# Side-chain substitutions in a nanobody against a bacterial nucleotidyl transferase domain

A protein surface built from helices and loops poses a mixed chemical problem. Its nonpolar groups favor burial, while its charged side chains and exposed backbone need polar partners to replace any water that a binder displaces. Here the surface belongs to a bacterial polymerase nucleotidyl transferase domain-containing protein, and the binder is a 125-residue nanobody (VHH). All structures and binding effects described below are computed predictions, not experimental observations.

Target sequence: MDRTLALDILRKSQPALRQRGVRRAALFGSVARGNHRPDSDIDIMIEIDPDAHVTVFDYADLKDYIAGLFDRPVDVVNRAQLKPQVAPTAVADAIYAF

Starting nanobody: QVQLVESGGGSVQAGGSLRLSCAASGQTRNIHRMGWFRQAPGKEREGVAALIPDIGVAYYADSVKGRFTVSLDNAKNTVYLQMNSLKPEDTALYYCAADLGYRYRYLDPEGYRYWGQGTQVTVSA

The predicted pose of the binder on its target:
Amino acid sequence: MDRTLALDILRKSQPALRQRGVRRAALFGSVARGNHRPDSDIDIMIEIDPDAHVTVFDYADLKDYIAGLFDRPVDVVNRAQLKPQVAPTAVADAIYAF
Amino acid sequence: QVQLVESGGGSVQAGGSLRLSCAASGQTRNIHRMGWFRQAPGKEREGVAALIPDIGVAYYADSVKGRFTVSLDNAKNTVYLQMNSLKPEDTALYYCAADLGYRYRYLDPEGYRYWGQGTQVTVSA
Repeated sequence: MDRTLALDILRKSQPALRQRGVRRAALFGSVARGNHRPDSDIDIMIEIDPDAHVTVFDYADLKDYIAGLFDRPVDVVNRAQLKPQVAPTAVADAIYAF
Repeated sequence: QVQLVESGGGSVQAGGSLRLSCAASGQTRNIHRMGWFRQAPGKEREGVAALIPDIGVAYYADSVKGRFTVSLDNAKNTVYLQMNSLKPEDTALYYCAADLGYRYRYLDPEGYRYWGQGTQVTVSA
């Protein structure tokens, strides 16, 4: 799956993701850099609206929903919970769909 | 409970076109994905195309990309499969399927709970 298609899927899902408390969503990792294999996992970074009151169960359902938008394994990370040693690389790679 | 009824199958010569329909009824508001599958005699059922109704994104088997298009009419709860440039290899019993779950293998028949009865498509050389 190429970067353009992955971003299009995220952009088309903006209303559904905002309803689930997502303020912003980005593609990152090898697909965002354009150096991925055809079967590479898709790395997605989300920013949750601080006012959305997303519970642990809501977050689990949100991750399942996002993973279900794509035809391959997806790794969903919450930007606010990235560890300091990982965050600079992930943010530098990020291409925001919204 | 979700019920699926396919229609539009028939016989056509190679190079021809057919449009299959799949009408969904029952508790359709929770459908996350719908798909078209086919089974030729002596072969396993295989995924052809799938659609996520919520966002209108479609996935296709490599063997049908560029020839087949899946679409949705939300008002009628009906999914269509437009099949163009048909080949004898497309001859099969075509099934509509639906599921309520979020699974990334959209063309895997094991991921679908609800199935139609099937409609025959025959493509002659």

Residues are numbered sequentially along each chain, without an antibody numbering scheme. Each round makes substitutions in the parent, meaning the best design so far. The starting nanobody has no reliably modelled position on the target, so its contacts cannot be assigned.

## Round 1

Two binder residues change together: I to R at position 52, in CDR2, and Y to G at position 102, in CDR3. Neither has a known target partner.

Against the parent, the variant is at a disadvantage in predicted binding, and it is dropped. Its placement is also uncertain. Arginine adds charge at a nonpolar position, while glycine removes a ring and loosens the backbone; either could be responsible.

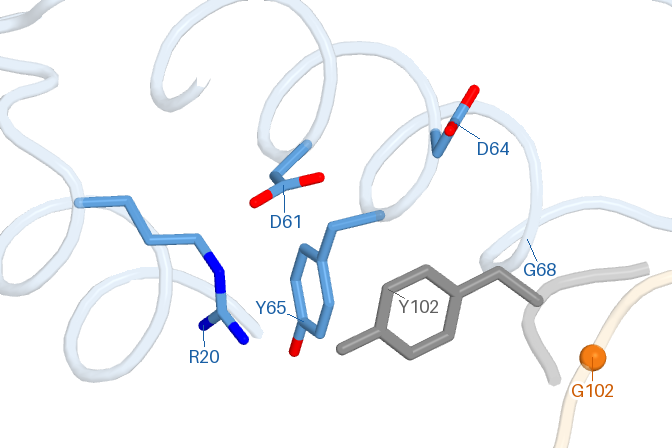
Y to G at position 102 near target R20, D61, D64, Y65 and G68, with the old side chain gray, the new residue orange and target residues blue. Throughout, dashed lines are the polar contacts of just the one model drawn; the description keeps to bonds found in a majority of the models.

## Round 2

The substitution is Y to N at position 59, a CDR2 residue with no assignable contacts.

With this substitution, binding is likely to be poorer, and the parent stays. No dependable pose emerges. Asparagine can still form hydrogen bonds, so the loss may reflect its shorter reach or the missing aromatic surface.

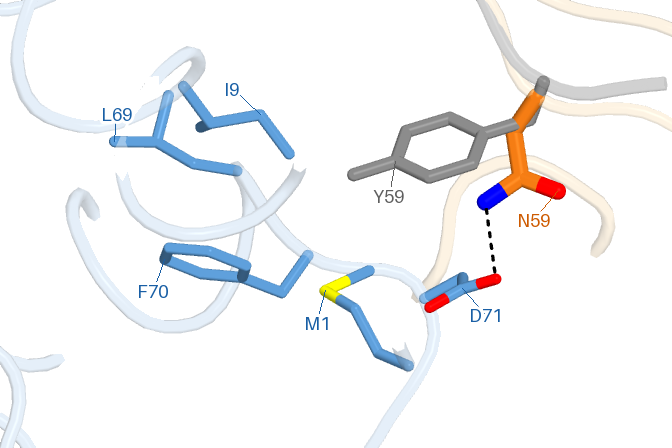
Y to N at position 59, with target M1, I9, L69, F70 and D71.

## Round 3

CDR3 receives Y to D at position 102, where the tyrosine's partners are unknown.

The binder is predicted to grip the target less well, and the aspartate is discarded. Without a settled pose, the cause is open. This single substitution does suggest that a small, charged group is a poor stand-in for the ring.

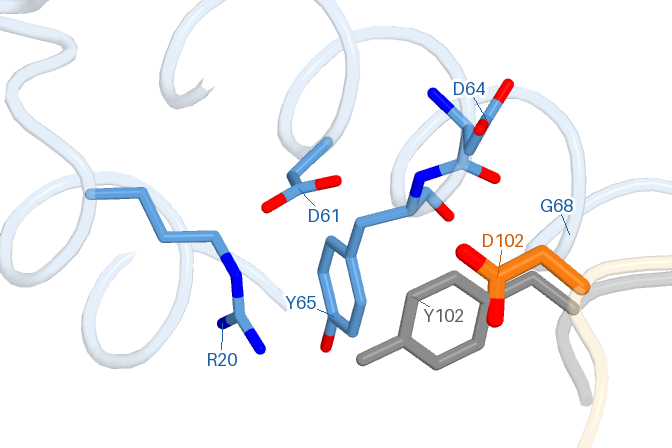
Y to D at position 102, with target R20, D61, D64, Y65 and G68.

## Round 4

This round makes Y to L at position 59, replacing a tyrosine whose contacts are still undefined.

The predicted advantage lies with the parent, which is retained. The variant cannot be placed reliably either. Since neither polar asparagine nor nonpolar leucine matches tyrosine, the position may need a flat ring and a polar tip together.

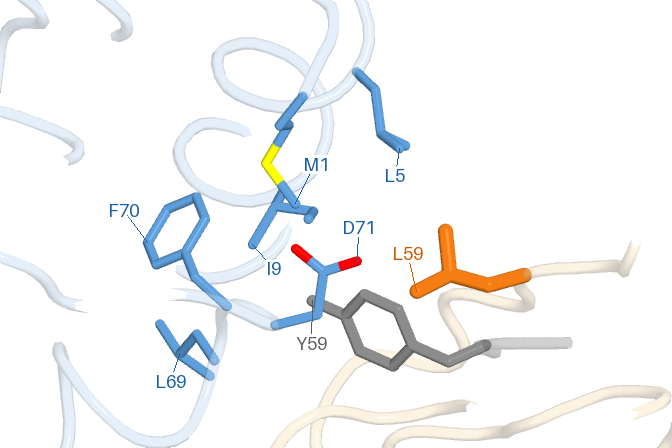
Y to L at position 59, with target M1, L5, I9, L69, F70 and D71.

## Round 5

The substitution is Y to T at position 106, in CDR3. The old side chain has no established partner.

Binding is likely to be comparable, so the parent stands. Threonine keeps a hydroxyl on a much shorter side chain and yields no clear pose. The tie suggests that this tyrosine contributes little that threonine cannot.

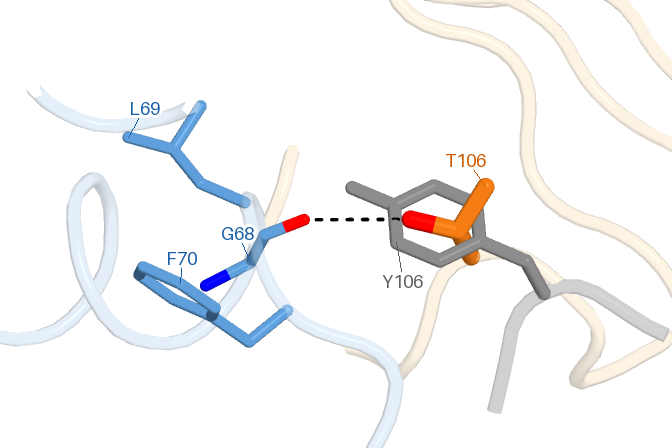
Y to T at position 106, with target G68, L69 and F70.

## Round 6

The binder takes Y to V at position 102, again with no contacts to assign to the tyrosine.

With valine, the modelled grip is weaker, and the substitution is set aside. Docking remains ambiguous. Valine is uncharged, so charge alone seems unlikely to explain the losses at this position; glycine, aspartate and valine all lack tyrosine's size and shape.

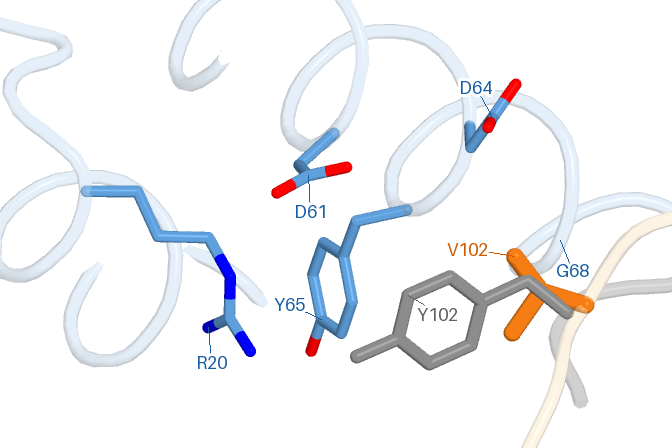
Y to V at position 102, with target R20, D61, D64, Y65 and G68.

## Round 7

In CDR2, V to Y at position 57 enlarges a residue of undetermined contacts.

Variant and parent tie in predicted binding, and valine is kept. The added ring and hydroxyl bring neither a defined pose nor an evident penalty, so little can be inferred about their surroundings.

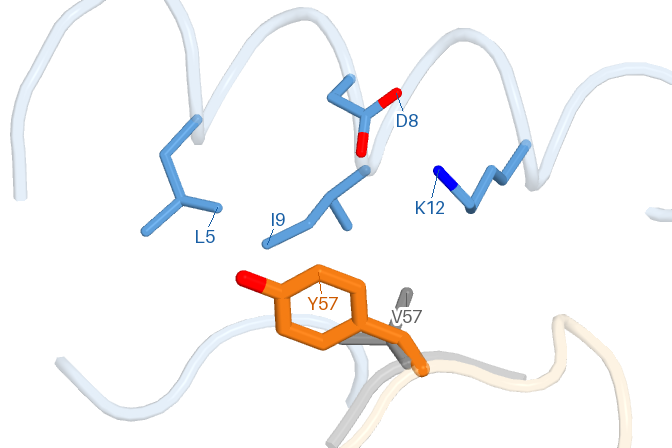
V to Y at position 57, with target L5, D8, I9 and K12.

## Round 8

Two binder tyrosines without assigned partners are replaced: Y to E at position 59 in CDR2, and Y to L at position 104 in CDR3.

Binding is expected to be poorer, and neither substitution is carried forward. The pose is still unresolved. The result agrees with the earlier losses at position 59, so it cannot establish a separate cost for leucine at 104.

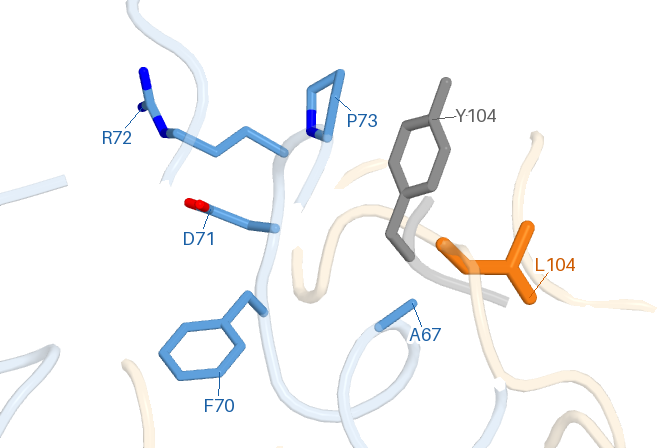
Y to L at position 104, with target A67, F70, D71, R72 and P73.

## Round 9

I to D at position 52 is combined with Y to W at position 102. What the old residues touch is unknown.

This binder is predicted to hold the target less firmly, and the parent remains. No trustworthy contacts appear. Tryptophan preserves aromatic character but adds bulk, and aspartate puts a charge in place of a nonpolar group; the two effects cannot be separated.

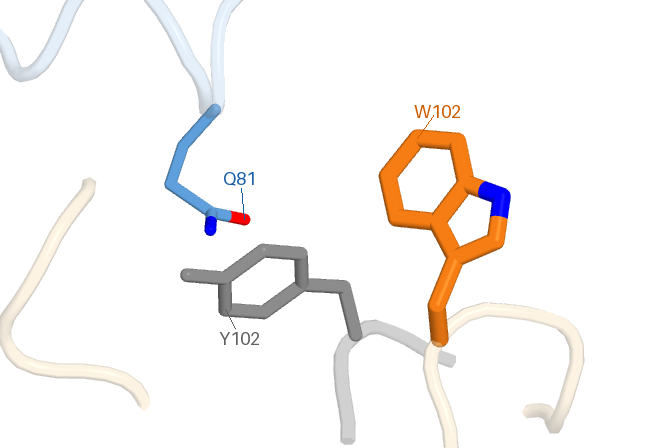
Y to W at position 102, with the old binder laid onto the new pose and target Q81 drawn.

## Round 10

The substitution is I to W at position 55, in CDR2, where the isoleucine has no defined contacts.

The comparison of predicted binding favors the parent, which is kept. The variant's position on the target is uncertain. Both side chains are hydrophobic, so the bulk or shape of the indole is a plausible cause.

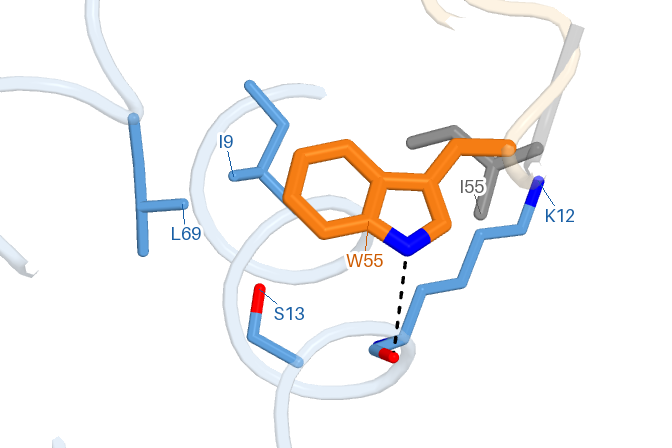
I to W at position 55, with the old binder laid onto the new pose and target I9, K12, S13 and L69 drawn.

## Round 11

CDR3 takes R to I at position 103 and Y to R at position 106. Neither original residue has an identifiable partner.

With both in place, binding is likely to be weaker, and the pair is dropped. The loop keeps its net charge but carries one arginine at a different position. No firm pose is available to show which substitution matters.

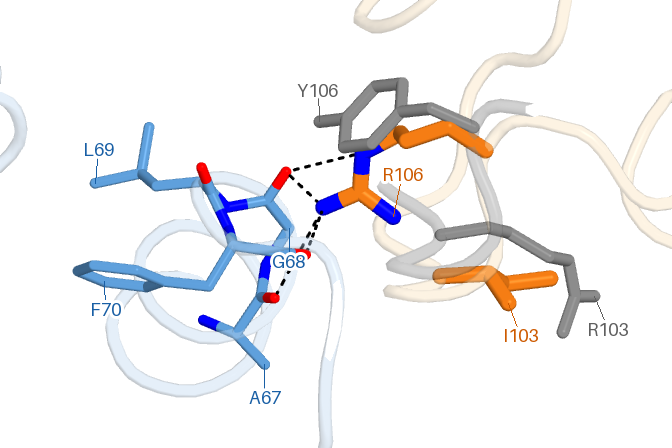
Y to R at position 106 and R to I at position 103, with target A67, G68, L69 and F70.

## Round 12

The substitution is Y to H at position 106, replacing a tyrosine that has no assignable contacts.

With histidine, the binder is predicted to grip the target far better, and this variant becomes the parent. A well-defined pose appears, in which binder H106 hydrogen-bonds to the backbone of target G68 and F70 and rests against D71.

These target residues lie where a helix gives way to a loop, a setting that often leaves backbone groups without partners. The compact imidazole probably presents its nitrogens at a distance and angle that tyrosine, threonine and arginine do not match.

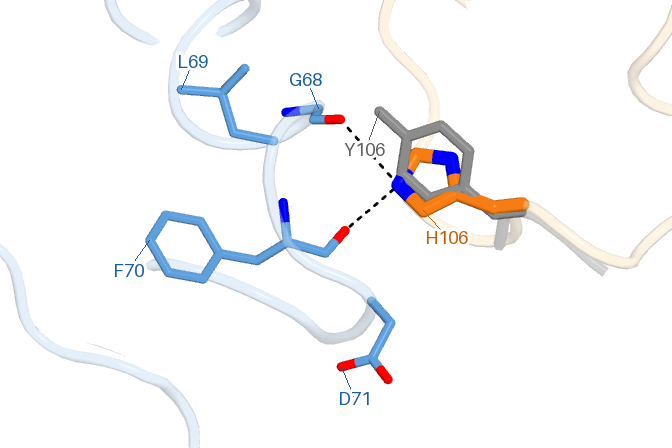
Y to H at position 106, with target G68, L69, F70 and D71.

## Round 13

I to E at position 55 is paired with Y to H at position 104. In the parent, binder I55 lies against target K12, S13 and L69, while binder Y104 covers target D71, R72 and P73.

The parent holds a large predicted advantage and is retained. The variant loses the defined pose altogether. Glutamate may be costly to bury beside target L69, even with K12 nearby, and histidine offers the target loop a smaller ring. Either could account for the loss.

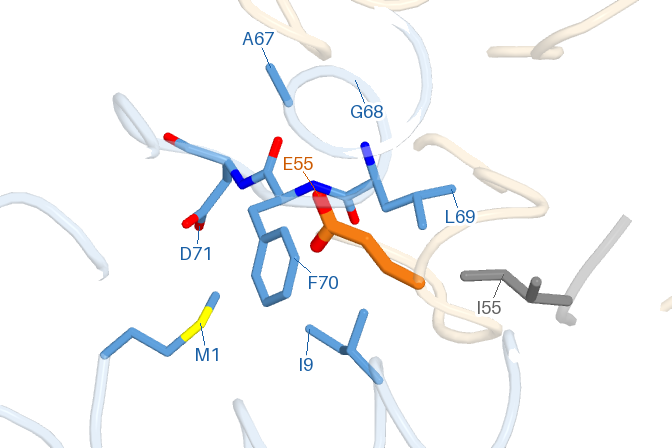
I to E at position 55, with the variant laid onto the earlier design's pose and target M1, I9, A67, G68, L69, F70 and D71 drawn.

## Round 14

CDR2 receives D to E at position 54. The binder's aspartate forms a hydrogen bond with target Y65.

Binding is likely to be better with this substitution, and it is carried forward. Binder E54 keeps the bond to Y65, forms a salt bridge with target R20 and contacts A16. Nearby, binder V57 gains contact with target K12. Since the charge is unchanged, the benefit probably comes from reach: an extra methylene lets the carboxylate engage both polar partners.

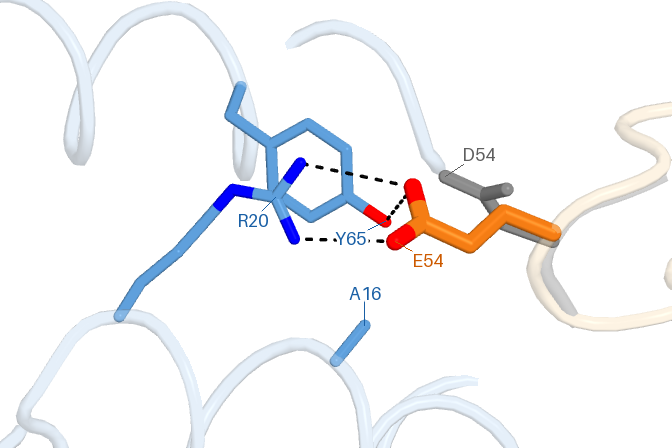
D to E at position 54, with target A16, R20 and Y65.

## Round 15

The substitutions are H to F at position 32, in CDR1, and I to V at position 55. Binder H32 makes no persistent contact, whereas I55 touches target K12, S13 and L69.

The predicted grip improves, and both substitutions enter the parent. Binder F32 settles against target Y65, G68 and L69. Binder V55 keeps S13 and L69 but gives up K12.

A phenyl ring plausibly suits this largely nonpolar patch, where glycine's lack of a side chain allows close approach. Valine preserves the branched, nonpolar character of position 55. Neither substitution is tested alone, so the gain belongs to the pair.

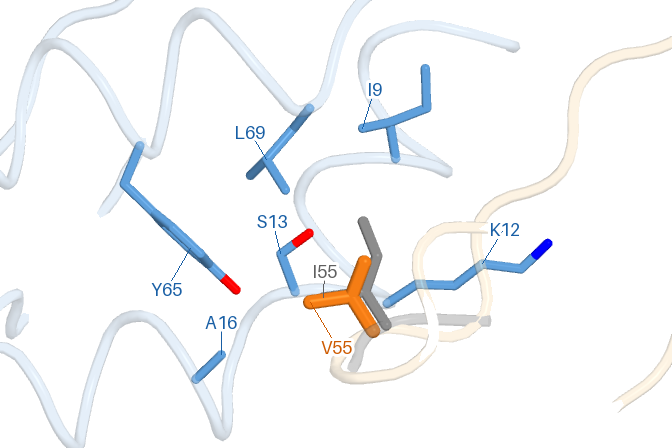
I to V at position 55, with target I9, K12, S13, A16, Y65 and L69.

## Round 16

Y to A at position 59 accompanies H to T at position 106. Binder Y59 hydrogen-bonds to the backbone of target L69 and leans on F70 and D71. Binder H106 bonds to the backbone of target G68 and F70 and also contacts D71.

Predicted binding favors the parent by a wide margin, and the variant is discarded. Binder A59 only grazes target D71. Binder T106 contacts D71 and forms hydrogen bonds with it, including a backbone bond, but the bonds to G68 and F70 are gone. Elsewhere, binder Y104 loses its hold on target D71, R72 and P73, while binder Y102 gains packing and a hydrogen bond with target D61.

The new bonds apparently do not compensate for releasing the helix end and its adjoining loop. How the cost divides between the substitutions is unknown.

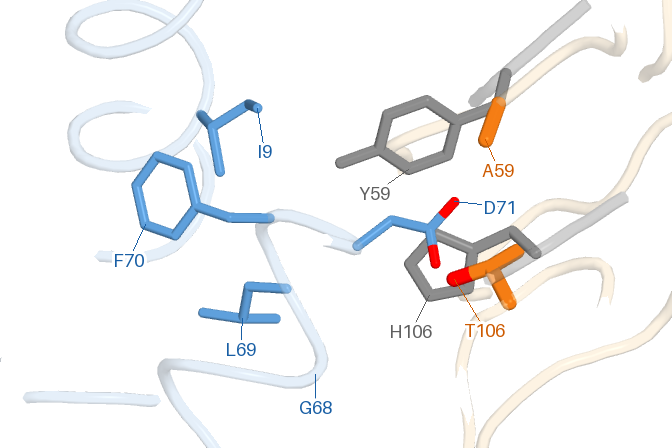
H to T at position 106 and Y to A at position 59, with target I9, G68, L69, F70 and D71.

## Round 17

V to M at position 57 is combined with Y to V at position 104. Binder V57 sits against target I9 and K12, and binder Y104 spans target D71, R72 and P73.

Binding is expected to be far poorer, so the parent is kept. Binder M57 retains only K12, and V104 merely brushes target A67, F70, D71 and R72. Binder Y59 loses its packing against F70 and D71, while H106 gains a backbone hydrogen bond with D71 but loses its bond to F70.

Valine is probably too small to cover the loop as tyrosine does, and the neighboring contacts may shift as a result. Methionine's loss of target I9 could also contribute.

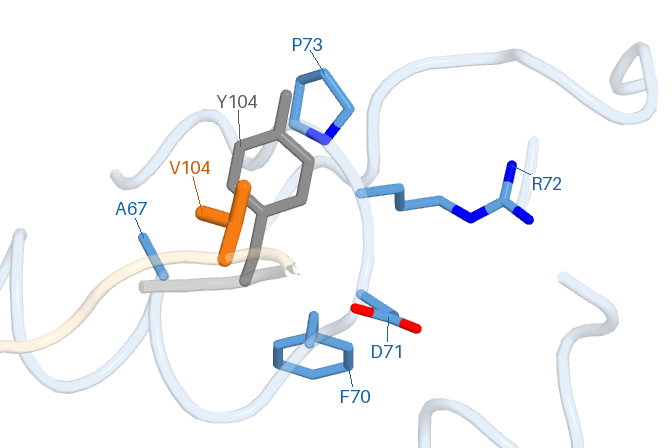
Y to V at position 104, with target A67, F70, D71, R72 and P73.

## The resulting design

The best design is the parent established in round 15. It carries H to F at position 32, D to E at position 54, I to V at position 55 and Y to H at position 106. It has a well-defined modelled interface and is predicted to bind far better than the starting nanobody.

Final nanobody: QVQLVESGGGSVQAGGSLRLSCAASGQTRNIFRMGWFRQAPGKEREGVAALIPEVGVAYYADSVKGRFTVSLDNAKNTVYLQMNSLKPEDTALYYCAADLGYRYRHLDPEGYRYWGQGTQVTVSA

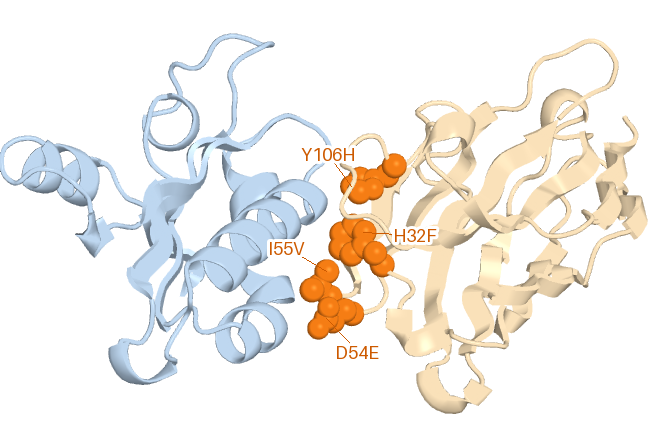
The whole final complex, with the target pale blue, the binder pale orange and the side chains that differ from the start shown as orange spheres.

## What this target wants from a binder

The predictions favor polar partners for the backbone at target G68 to F70. Histidine at binder position 106 supplies them and gives the largest predicted gain. Tyrosine at binder position 59 adds a bond to the L69 backbone and a ring against F70 and D71.

Around target L69, the models favor nonpolar side chains: binder F32, I52 and V55, with V57 alongside on target I9 and K12. Charge is favored where it can reach a partner, as binder E54 reaches target R20 and Y65. Tyrosines complete the interface, with binder Y102 on target D64 and Y65, and binder Y104 across target D71 to P73.

The predictions argue against smaller residues at binder positions 59 and 102 and against tryptophan at 55, although the single substitutions behind this advice were made before a pose was defined. Charges at 52 or 55 and replacements for Y104 also appear unfavorable, but were tested only in pairs. Above all, the models favor keeping the binder's hold on the helix end and its adjoining loop, even when giving it up would add hydrogen bonds elsewhere.